The target is an HPt (histidine-containing phosphotransfer) domain-containing protein from Treponema.

Target sequence: MNVKDFYDQIDGDYDDVLERFGDESLVKRFALKFLSDDSFNALEKKINSRDVQEKFRAAHTFKGVCANLGFSRLFNYSSELTELFRAGRTDGETELFEKLRNQYALTVDSLKNLQLD

Starting binder sequence: QYIRRLRDFLKEELGASDEEVLEFGDLVYDEYVYVDADEPEDPEERRRKAREYQERMREAEERAREFLRRRRRAR

Computed backbone of the complex, before any changes:
């Protein structure tokens, strides 16, 4: 599987990141570094915090990583969490985070297949 | 944008190989993915962010020159 196929699998924005990075090899290199990125784990640790500002900062950081890598579904779910926490709210956070976790697992699995090529 | 401009600078101005571009990319990954992507509403904050971006680009260009000098000396 090539990096374009990876972006198709995760419903990501390949054309956008290709334009921003300039070539496919850089897109592949940066996408694969997501396997070592800690921002999802940091958000996961904060999801049970009573401090909504800590949740907001963690969600906002992860959202930024996803935006910059063109991971559109992860960006959309983390944007919903970011705006919920920005408003000081936590209602519905469990369902939103579960959607995010499921998409994250799919993305990581797809990256592992890309890495094997 | 930022990564594409650096890629083009490395290849067109500094003569970097594809491998050298990828290696430099590893060095600037964090500076790219952790940039706050939100656009400030305040026009003065937007101008400040734009100046910071230009400073980051100039710094990255200097780092690219030093990276290539060190890599080529090691050969």

All structures and binding effects here are model predictions, so experiments might show something different.

## Trial 1: Positions 3 and 7

What happens when the binder takes Ile3→Gln and Arg7→Trp? The predicted loss is large, and the starting binder remains the working design. The variant has no reliable placement, plausibly because it gives up Ile3's hydrophobic contact with target Phe21 and Phe30 and Arg7's salt bridge to target Asp23.

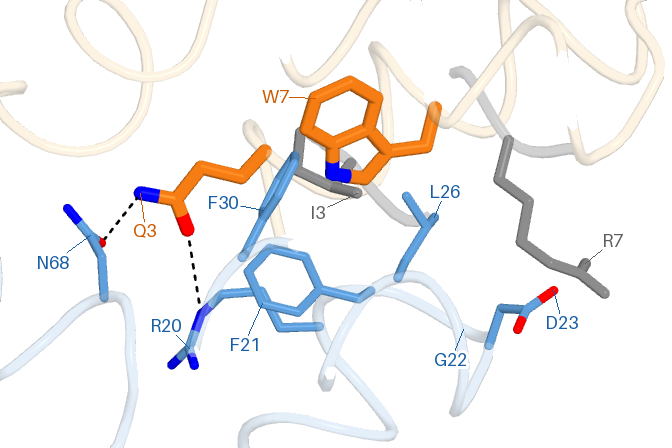
Arg7→Trp and Ile3→Gln, old side chains gray and new ones orange, with target residues including Phe21, Asp23 and Phe30 in blue. Dashes in these pictures mark polar contacts in a single prediction; only those that persist from model to model count as bonds in the text.

## Trial 2: Positions 21 and 26

How do Val21→Leu and Asp26→Gln fare? They are predicted to weaken binding greatly, leaving the binder's position uncertain. Neutral glutamine cannot reproduce Asp26's salt bridge to target Arg29, and leucine may crowd target Leu26, where Val21 rests.

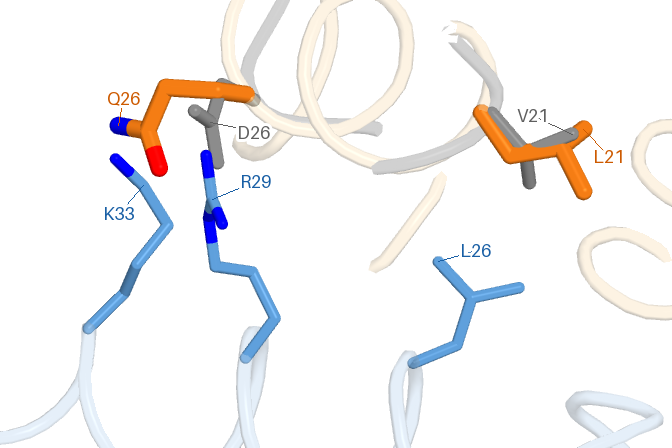
Asp26→Gln and Val21→Leu, overlaid on the earlier pose, with target Leu26 and Arg29.

## Trial 3: Helix 2 and the following loop

What comes of Tyr32→Ala, Val35→Ile, Asp36→Leu and Asp38→Met? The modelled interface deteriorates sharply. Binder Tyr32 lies against target Phe21 and Phe30 and hydrogen-bonds to target Arg20 and Asn68; alanine keeps only the Phe30 contact. Binder Met38 also forfeits aspartate's hydrogen bond to target His60 and salt bridges to target Lys63 and Arg86.

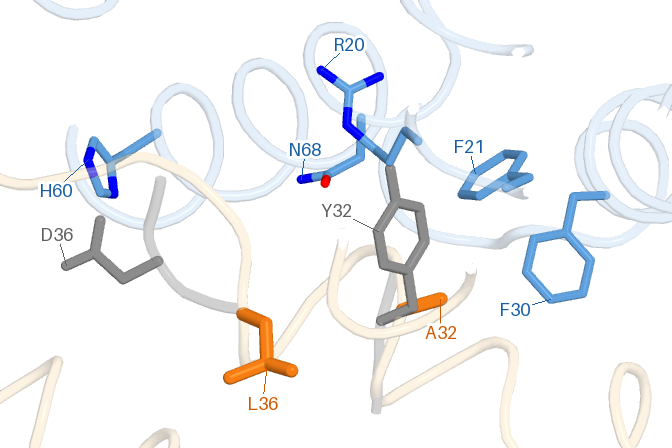
Tyr32→Ala and Asp36→Leu with target Phe21, Phe30, His60 and Asn68.

## Trial 4: Positions 4 and 32

What about Arg4→Val with Tyr32→Asn? A large predicted loss follows, with no dependable binding geometry. Valine cannot supply the side-chain hydrogen bond from binder Arg4 to the backbone of target Glu19, and asparagine lacks a ring to cover the target's phenylalanines.

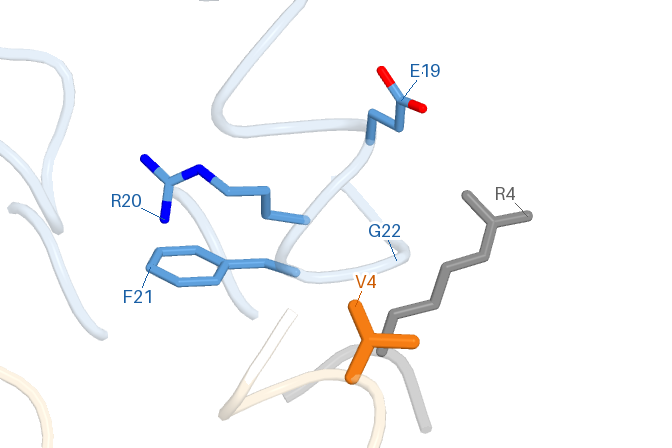
Arg4→Val with target Glu19, Arg20, Phe21 and Gly22.

## Trial 5: Positions 3 and 22

What do Ile3→Phe and Leu22→Met do? They are predicted to weaken binding substantially, although both hydrophobic replacements keep the same target neighbours. Elsewhere, binder Arg4 gains a salt bridge to target Glu19 but leaves target Phe21, while binder Tyr32 loses target Phe30 and binder Asp38 its hydrogen bond to target His60. The new shapes may shift the binder's seating.

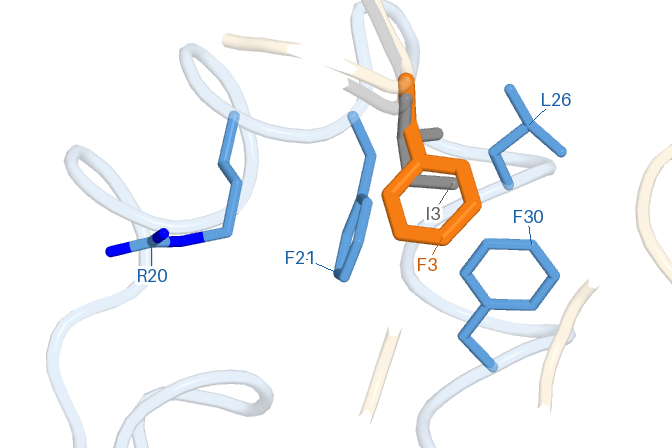
Ile3→Phe with target Phe21 and Phe30.

## Trial 6: Helices 1 and 2

Where do Arg7→His, Val21→Leu, Tyr32→His and Val33→Leu lead? To a large predicted loss and an unresolved binding mode. Histidine, shorter than arginine and mostly neutral, probably serves target Asp23 poorly from position 7, and it lacks tyrosine's reach at position 32.

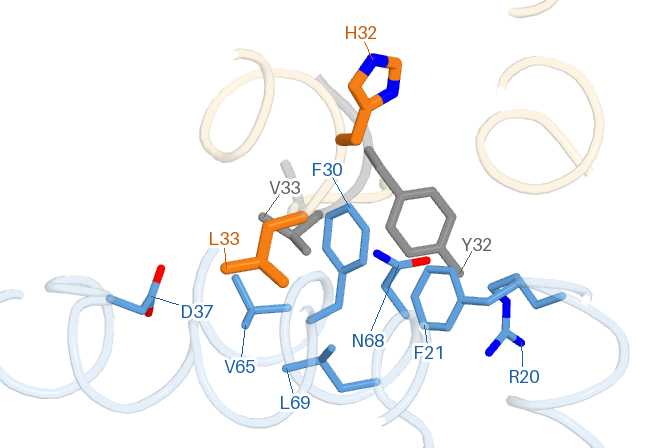
Val33→Leu and Tyr32→His with target Phe30, Val65, Asn68 and Leu69.

## Trial 7: Positions 4 and 22

How does the design respond to Arg4→Tyr and Leu22→Asn? The modelled interface deteriorates severely, and the binder cannot be placed with confidence. Besides removing an arginine from helix 1, the pair puts a short polar group where binder Leu22 leans on target Ser25, Leu26 and Arg29, likely sacrificing hydrophobic contact.

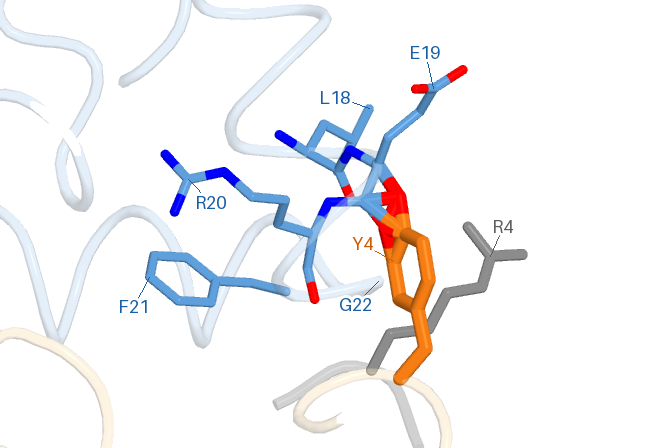
Arg4→Tyr with target Glu19, Arg20 and Phe21.

## Trial 8: Positions 3, 23, 32 and 36

What follows from Ile3→Gln, Glu23→Asp, Tyr32→Asp and Asp36→Glu? Predicted binding is much weaker, with no trustworthy pose. Binder Glu23 and Asp36 only graze the target, so the likelier cause is putting polar and charged groups at positions 3 and 32, against target Phe21 and Phe30.

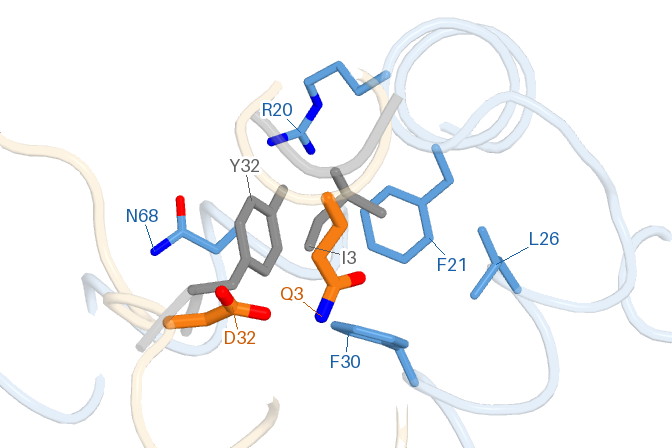
Tyr32→Asp and Ile3→Gln, overlaid on the earlier pose, with target Phe21, Phe30 and Asn68.

## Trial 9: Loop positions 35 and 41

What do Val35→Ala and Glu41→Arg bring? A predicted gain, and both enter the working design. Binder Val35 merely brushes target Asn68, whereas Ala35 hydrogen-bonds to it through its backbone, perhaps because a smaller side chain lets the loop settle closer. Binder Arg41 makes no consistent contact, though its contribution cannot be excluded.

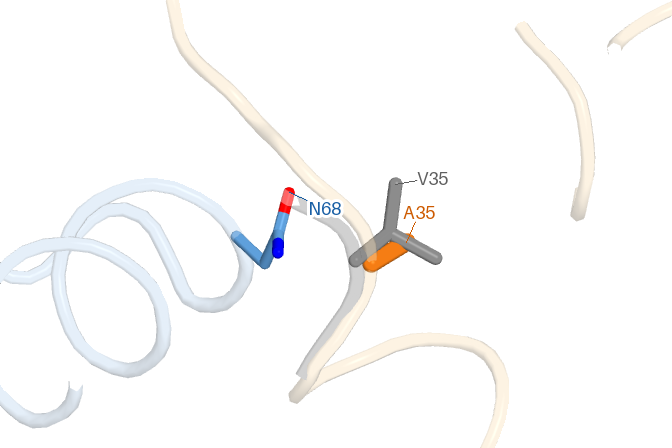
Val35→Ala with target Asn68.

## Trial 10: Positions 4, 7, 32 and 37

How do Arg4→Glu, Arg7→Leu, Tyr32→His and Ala37→Gly turn out? The predicted loss is large, and no clear binding arrangement emerges. Removing both arginines and adding an acid probably suits target Glu19 and Asp23 poorly, and the well-connected binder Tyr32 goes too.

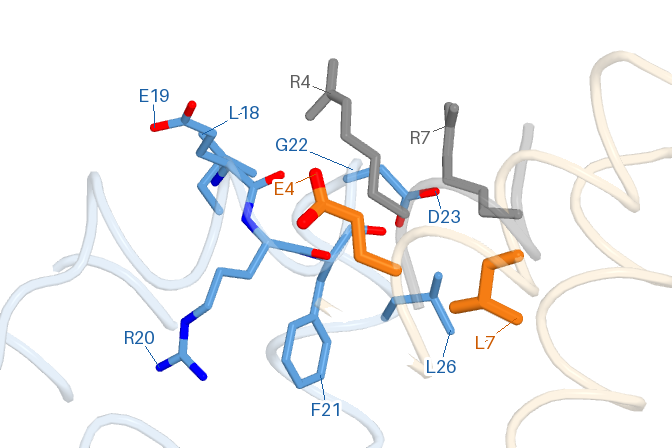
Arg7→Leu and Arg4→Glu, overlaid on the earlier pose, with target Glu19, Asp23 and Leu26.

## Trial 11: Positions 1, 36, 52 and 59

What is the effect of Gln1→Gly, Asp36→Pro, Glu52→Ala and Glu59→Arg? They are predicted to weaken binding. Glycine retains little of binder Gln1's contact with target Arg20. The other positions have no lasting target contact before or after, so the interface offers only a partial explanation.

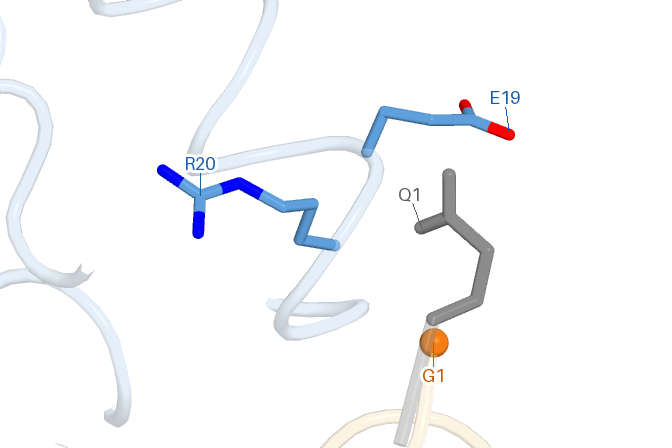
Gln1→Gly with target Glu19 and Arg20.

## Trial 12: Helix 1 and position 37

What happens with Ile3→Met, Arg4→Lys, Arg7→Tyr and Ala37→Arg? The modelled interface deteriorates markedly. Binder Lys4 misses the hydrogen bond to target Glu19, and Tyr7 drops the salt bridge to target Asp23, although binder Lys11 picks it up. Binder Arg37 bonds to the backbone of target Ala67 but may repel nearby target Arg20, and binder Asp38 loses its bridge to target Lys63.

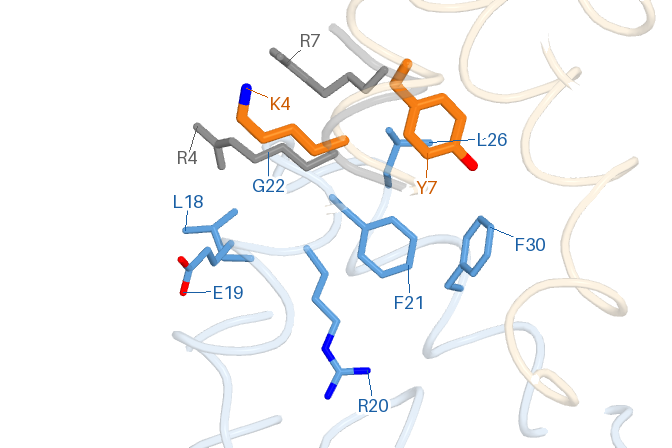
Arg4→Lys and Arg7→Tyr with target Glu19, Phe21 and Leu26.

## Trial 13: Positions 1, 4, 7 and 32

How do Gln1→Asp, Arg4→Ile, Arg7→Asn and Tyr32→Thr compare with the working design? They give a large predicted loss. Binder Asp1 gains a salt bridge to target Arg20, apparently too little to replace the arginines' bonds to target Glu19 and Asp23. Binder Thr32 still meets the target's phenylalanines but makes none of tyrosine's hydrogen bonds.

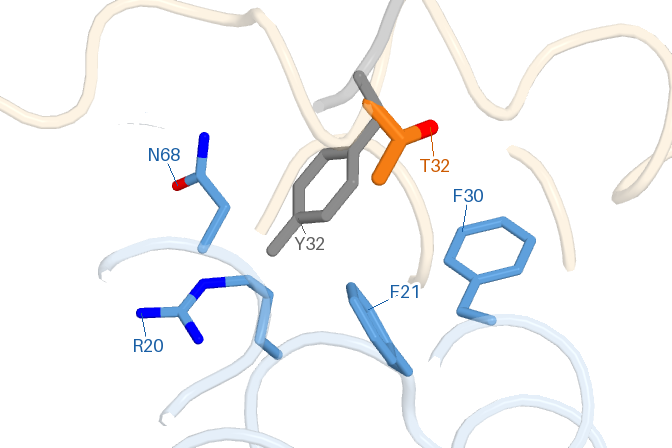
Tyr32→Thr with target Arg20, Phe21, Phe30 and Asn68.

## Trial 14: Positions 28 and 68

What about Val28→Ile with Leu68→Met? The pair is predicted to strengthen binding and joins the working design. The longer Ile28 in helix 2 just reaches target Phe30, possibly extending the hydrophobic contact, while binder Met68 in helix 3 has no stable target partner. So light a touch may not explain the whole gain.

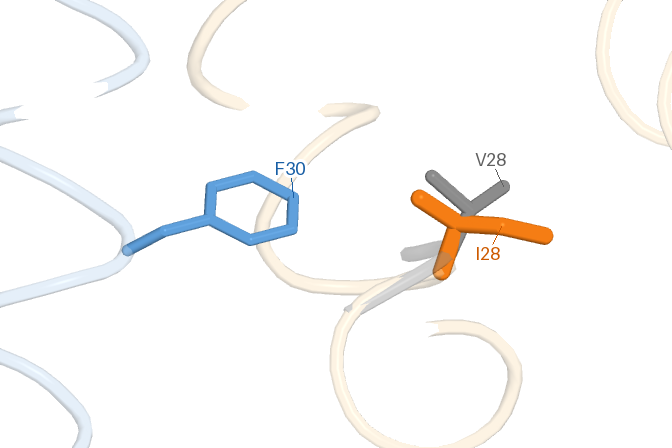
Val28→Ile with target Phe30.

## Trial 15: Helices 2 and 3

What comes of Asp18→Pro, Glu23→Asp, Val33→Ala and Glu61→Met? The modelled interface improves, and all four are carried forward. Binder Asp23 forms a new salt bridge to target Arg29. Binder Ala33 gives up target Val65 and Leu69 but keeps its backbone bond to target Asn68.

The freed space may help its neighbours: binder Tyr29 now reaches target Leu69 and hydrogen-bonds to target Asp37, against which binder Tyr34 also settles. Binder Pro18 and Met61 make no regular contact.

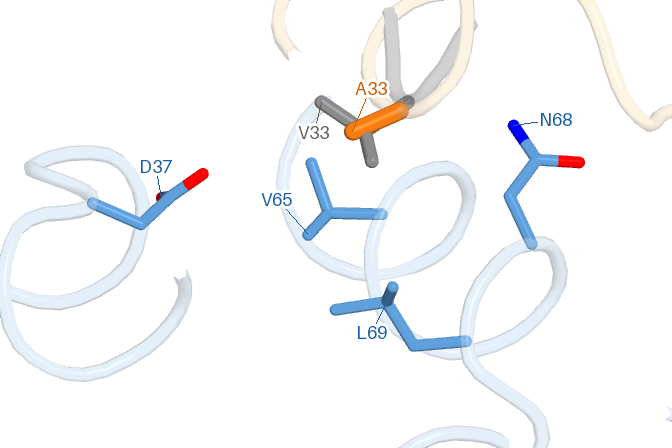
Val33→Ala with target Asp37, Val65, Asn68 and Leu69.

## Trial 16: Positions 3, 7, 32 and 34

Where do Ile3→Asp, Arg7→His, Tyr32→Gln and Tyr34→Lys lead? Predicted binding falls steeply. The polar replacements at 3 and 32 largely abandon target Phe21 and Phe30, binder His7 lacks the bridge to target Asp23, and binder Lys34 disengages. Binder Tyr2 moves onto the phenylalanines, evidently without making up the difference.

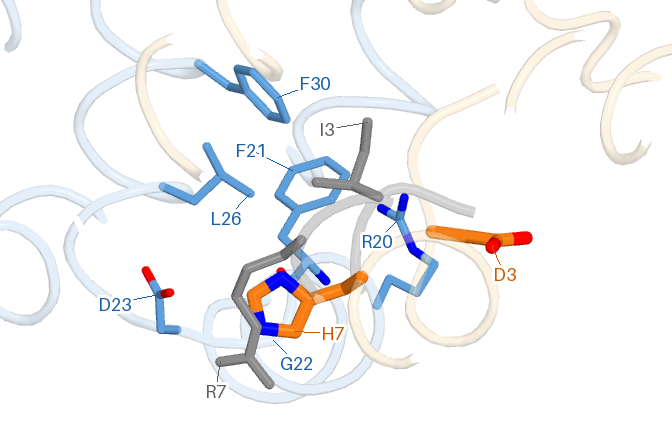
Arg7→His and Ile3→Asp with target Phe21, Asp23 and Phe30.

## Trial 17: Positions 3 and 21

What do Ile3→Phe and Val21→Phe do? They produce a large predicted loss. Both rings meet target Leu26, while binder Arg7 no longer rests on target Gly22 and Leu26, and binder Arg4 loses its backbone bond to target Arg20. The added bulk may displace helix 1.

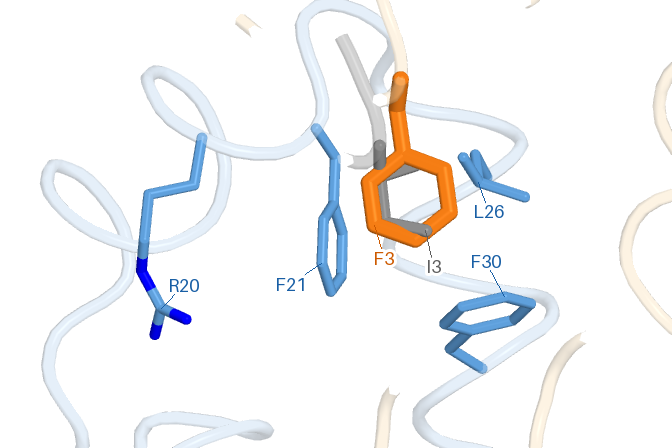
Ile3→Phe with target Phe21, Leu26 and Phe30.

## Trial 18: Positions 2, 20, 34 and 62

How do Tyr2→Phe, Glu20→Asp, Tyr34→His and Glu62→Arg fare? Predicted binding is essentially unchanged, and the working design stays as it is. Binder His34 preserves the hydrogen bond to target Asp37 and contact with target Val65, suggesting that the lost contacts with target Ser39 and Thr61 matter less. The other substituted positions do not engage the target steadily.

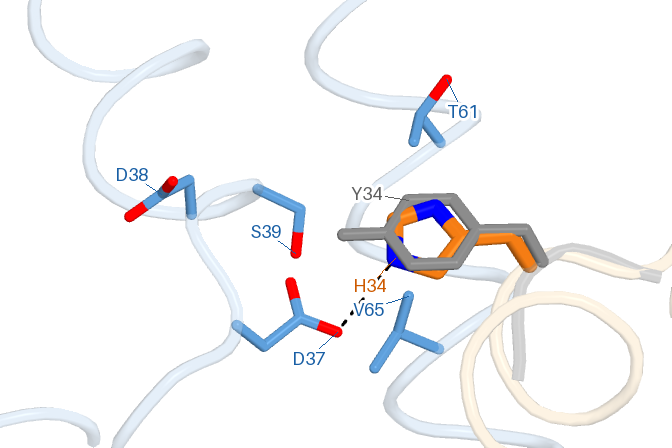
Tyr34→His with target Asp37, Ser39, Thr61 and Val65.

## Trial 19: Positions 22, 23, 33 and 37

What follows from Leu22→Asp, Asp23→Glu, Ala33→Met and Ala37→Pro? The modelled interface deteriorates greatly, despite added contacts from binder Met33 and Pro37. Binder Asp22 bonds to target Ser25 but leaves target Leu26, and binder Glu23 loses the bridge to target Arg29. Binder Tyr29 loses target Leu69 and its bond to target Asp37, perhaps crowded out by methionine.

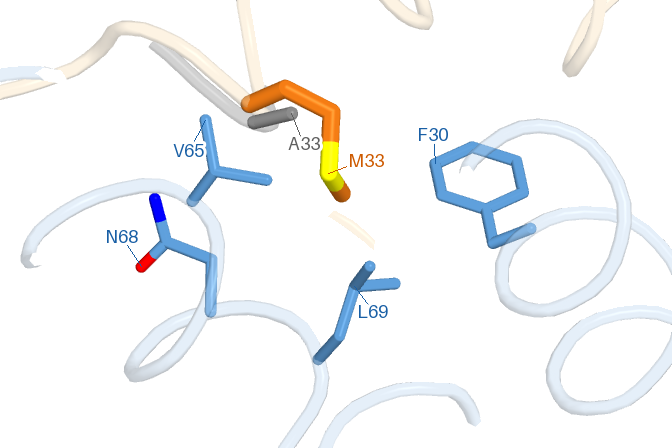
Ala33→Met with target Phe30, Asn68 and Leu69.

## The resulting design

Which design is best overall? The one from trial 15, a large predicted gain over the start. It combines Asp18→Pro, Glu23→Asp, Val28→Ile, Val33→Ala, Val35→Ala, Glu41→Arg, Glu61→Met and Leu68→Met. Its interface is confidently modelled, although binder Arg41 lies near the like-charged target Arg86.

Final binder sequence: QYIRRLRDFLKEELGASPEEVLDFGDLIYDEYAYADADEPRDPEERRRKAREYQERMREAMERAREFMRRRRRAR

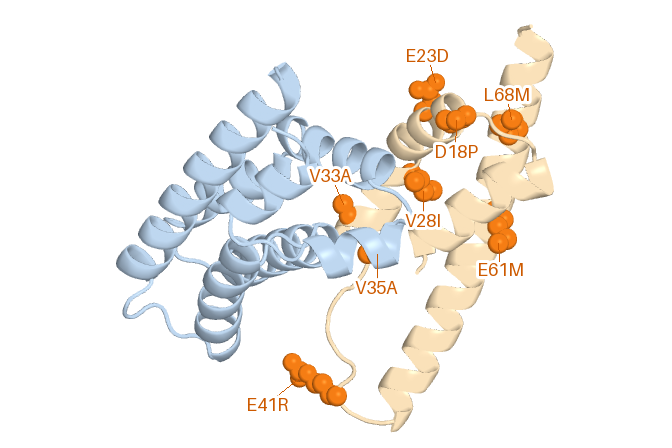
The final complex, with the target pale blue, the binder pale orange and side chains that differ from the start as orange spheres.

What does this target want from a binder? Substitutions always come in groups here, so individual preferences are inferences. The predictions favor well-fitted hydrophobic cover for target Phe21, Leu26 and Phe30, supplied by binder Ile3, Val21, Leu22, Ile28, Tyr29 and Tyr32. Tyrosine at 32 combines a ring with hydrogen bonding, and every variant replacing it shows a large predicted loss.

Around that patch, they favor complementary charges: binder Arg4 and Arg7 facing target Glu19 and Asp23, binder Asp23 and Asp26 facing target Arg29, and binder Asp38 facing target Lys63. They also favor small residues at binder positions 33 and 35, whose backbones bond to target Asn68, and a hydrogen-bonding ring at 34 for target Asp37.

The predictions argue against polar replacements at binder positions 3 and 22, extra bulk at 3, 21 or 33, and removal of the arginines at 4 and 7.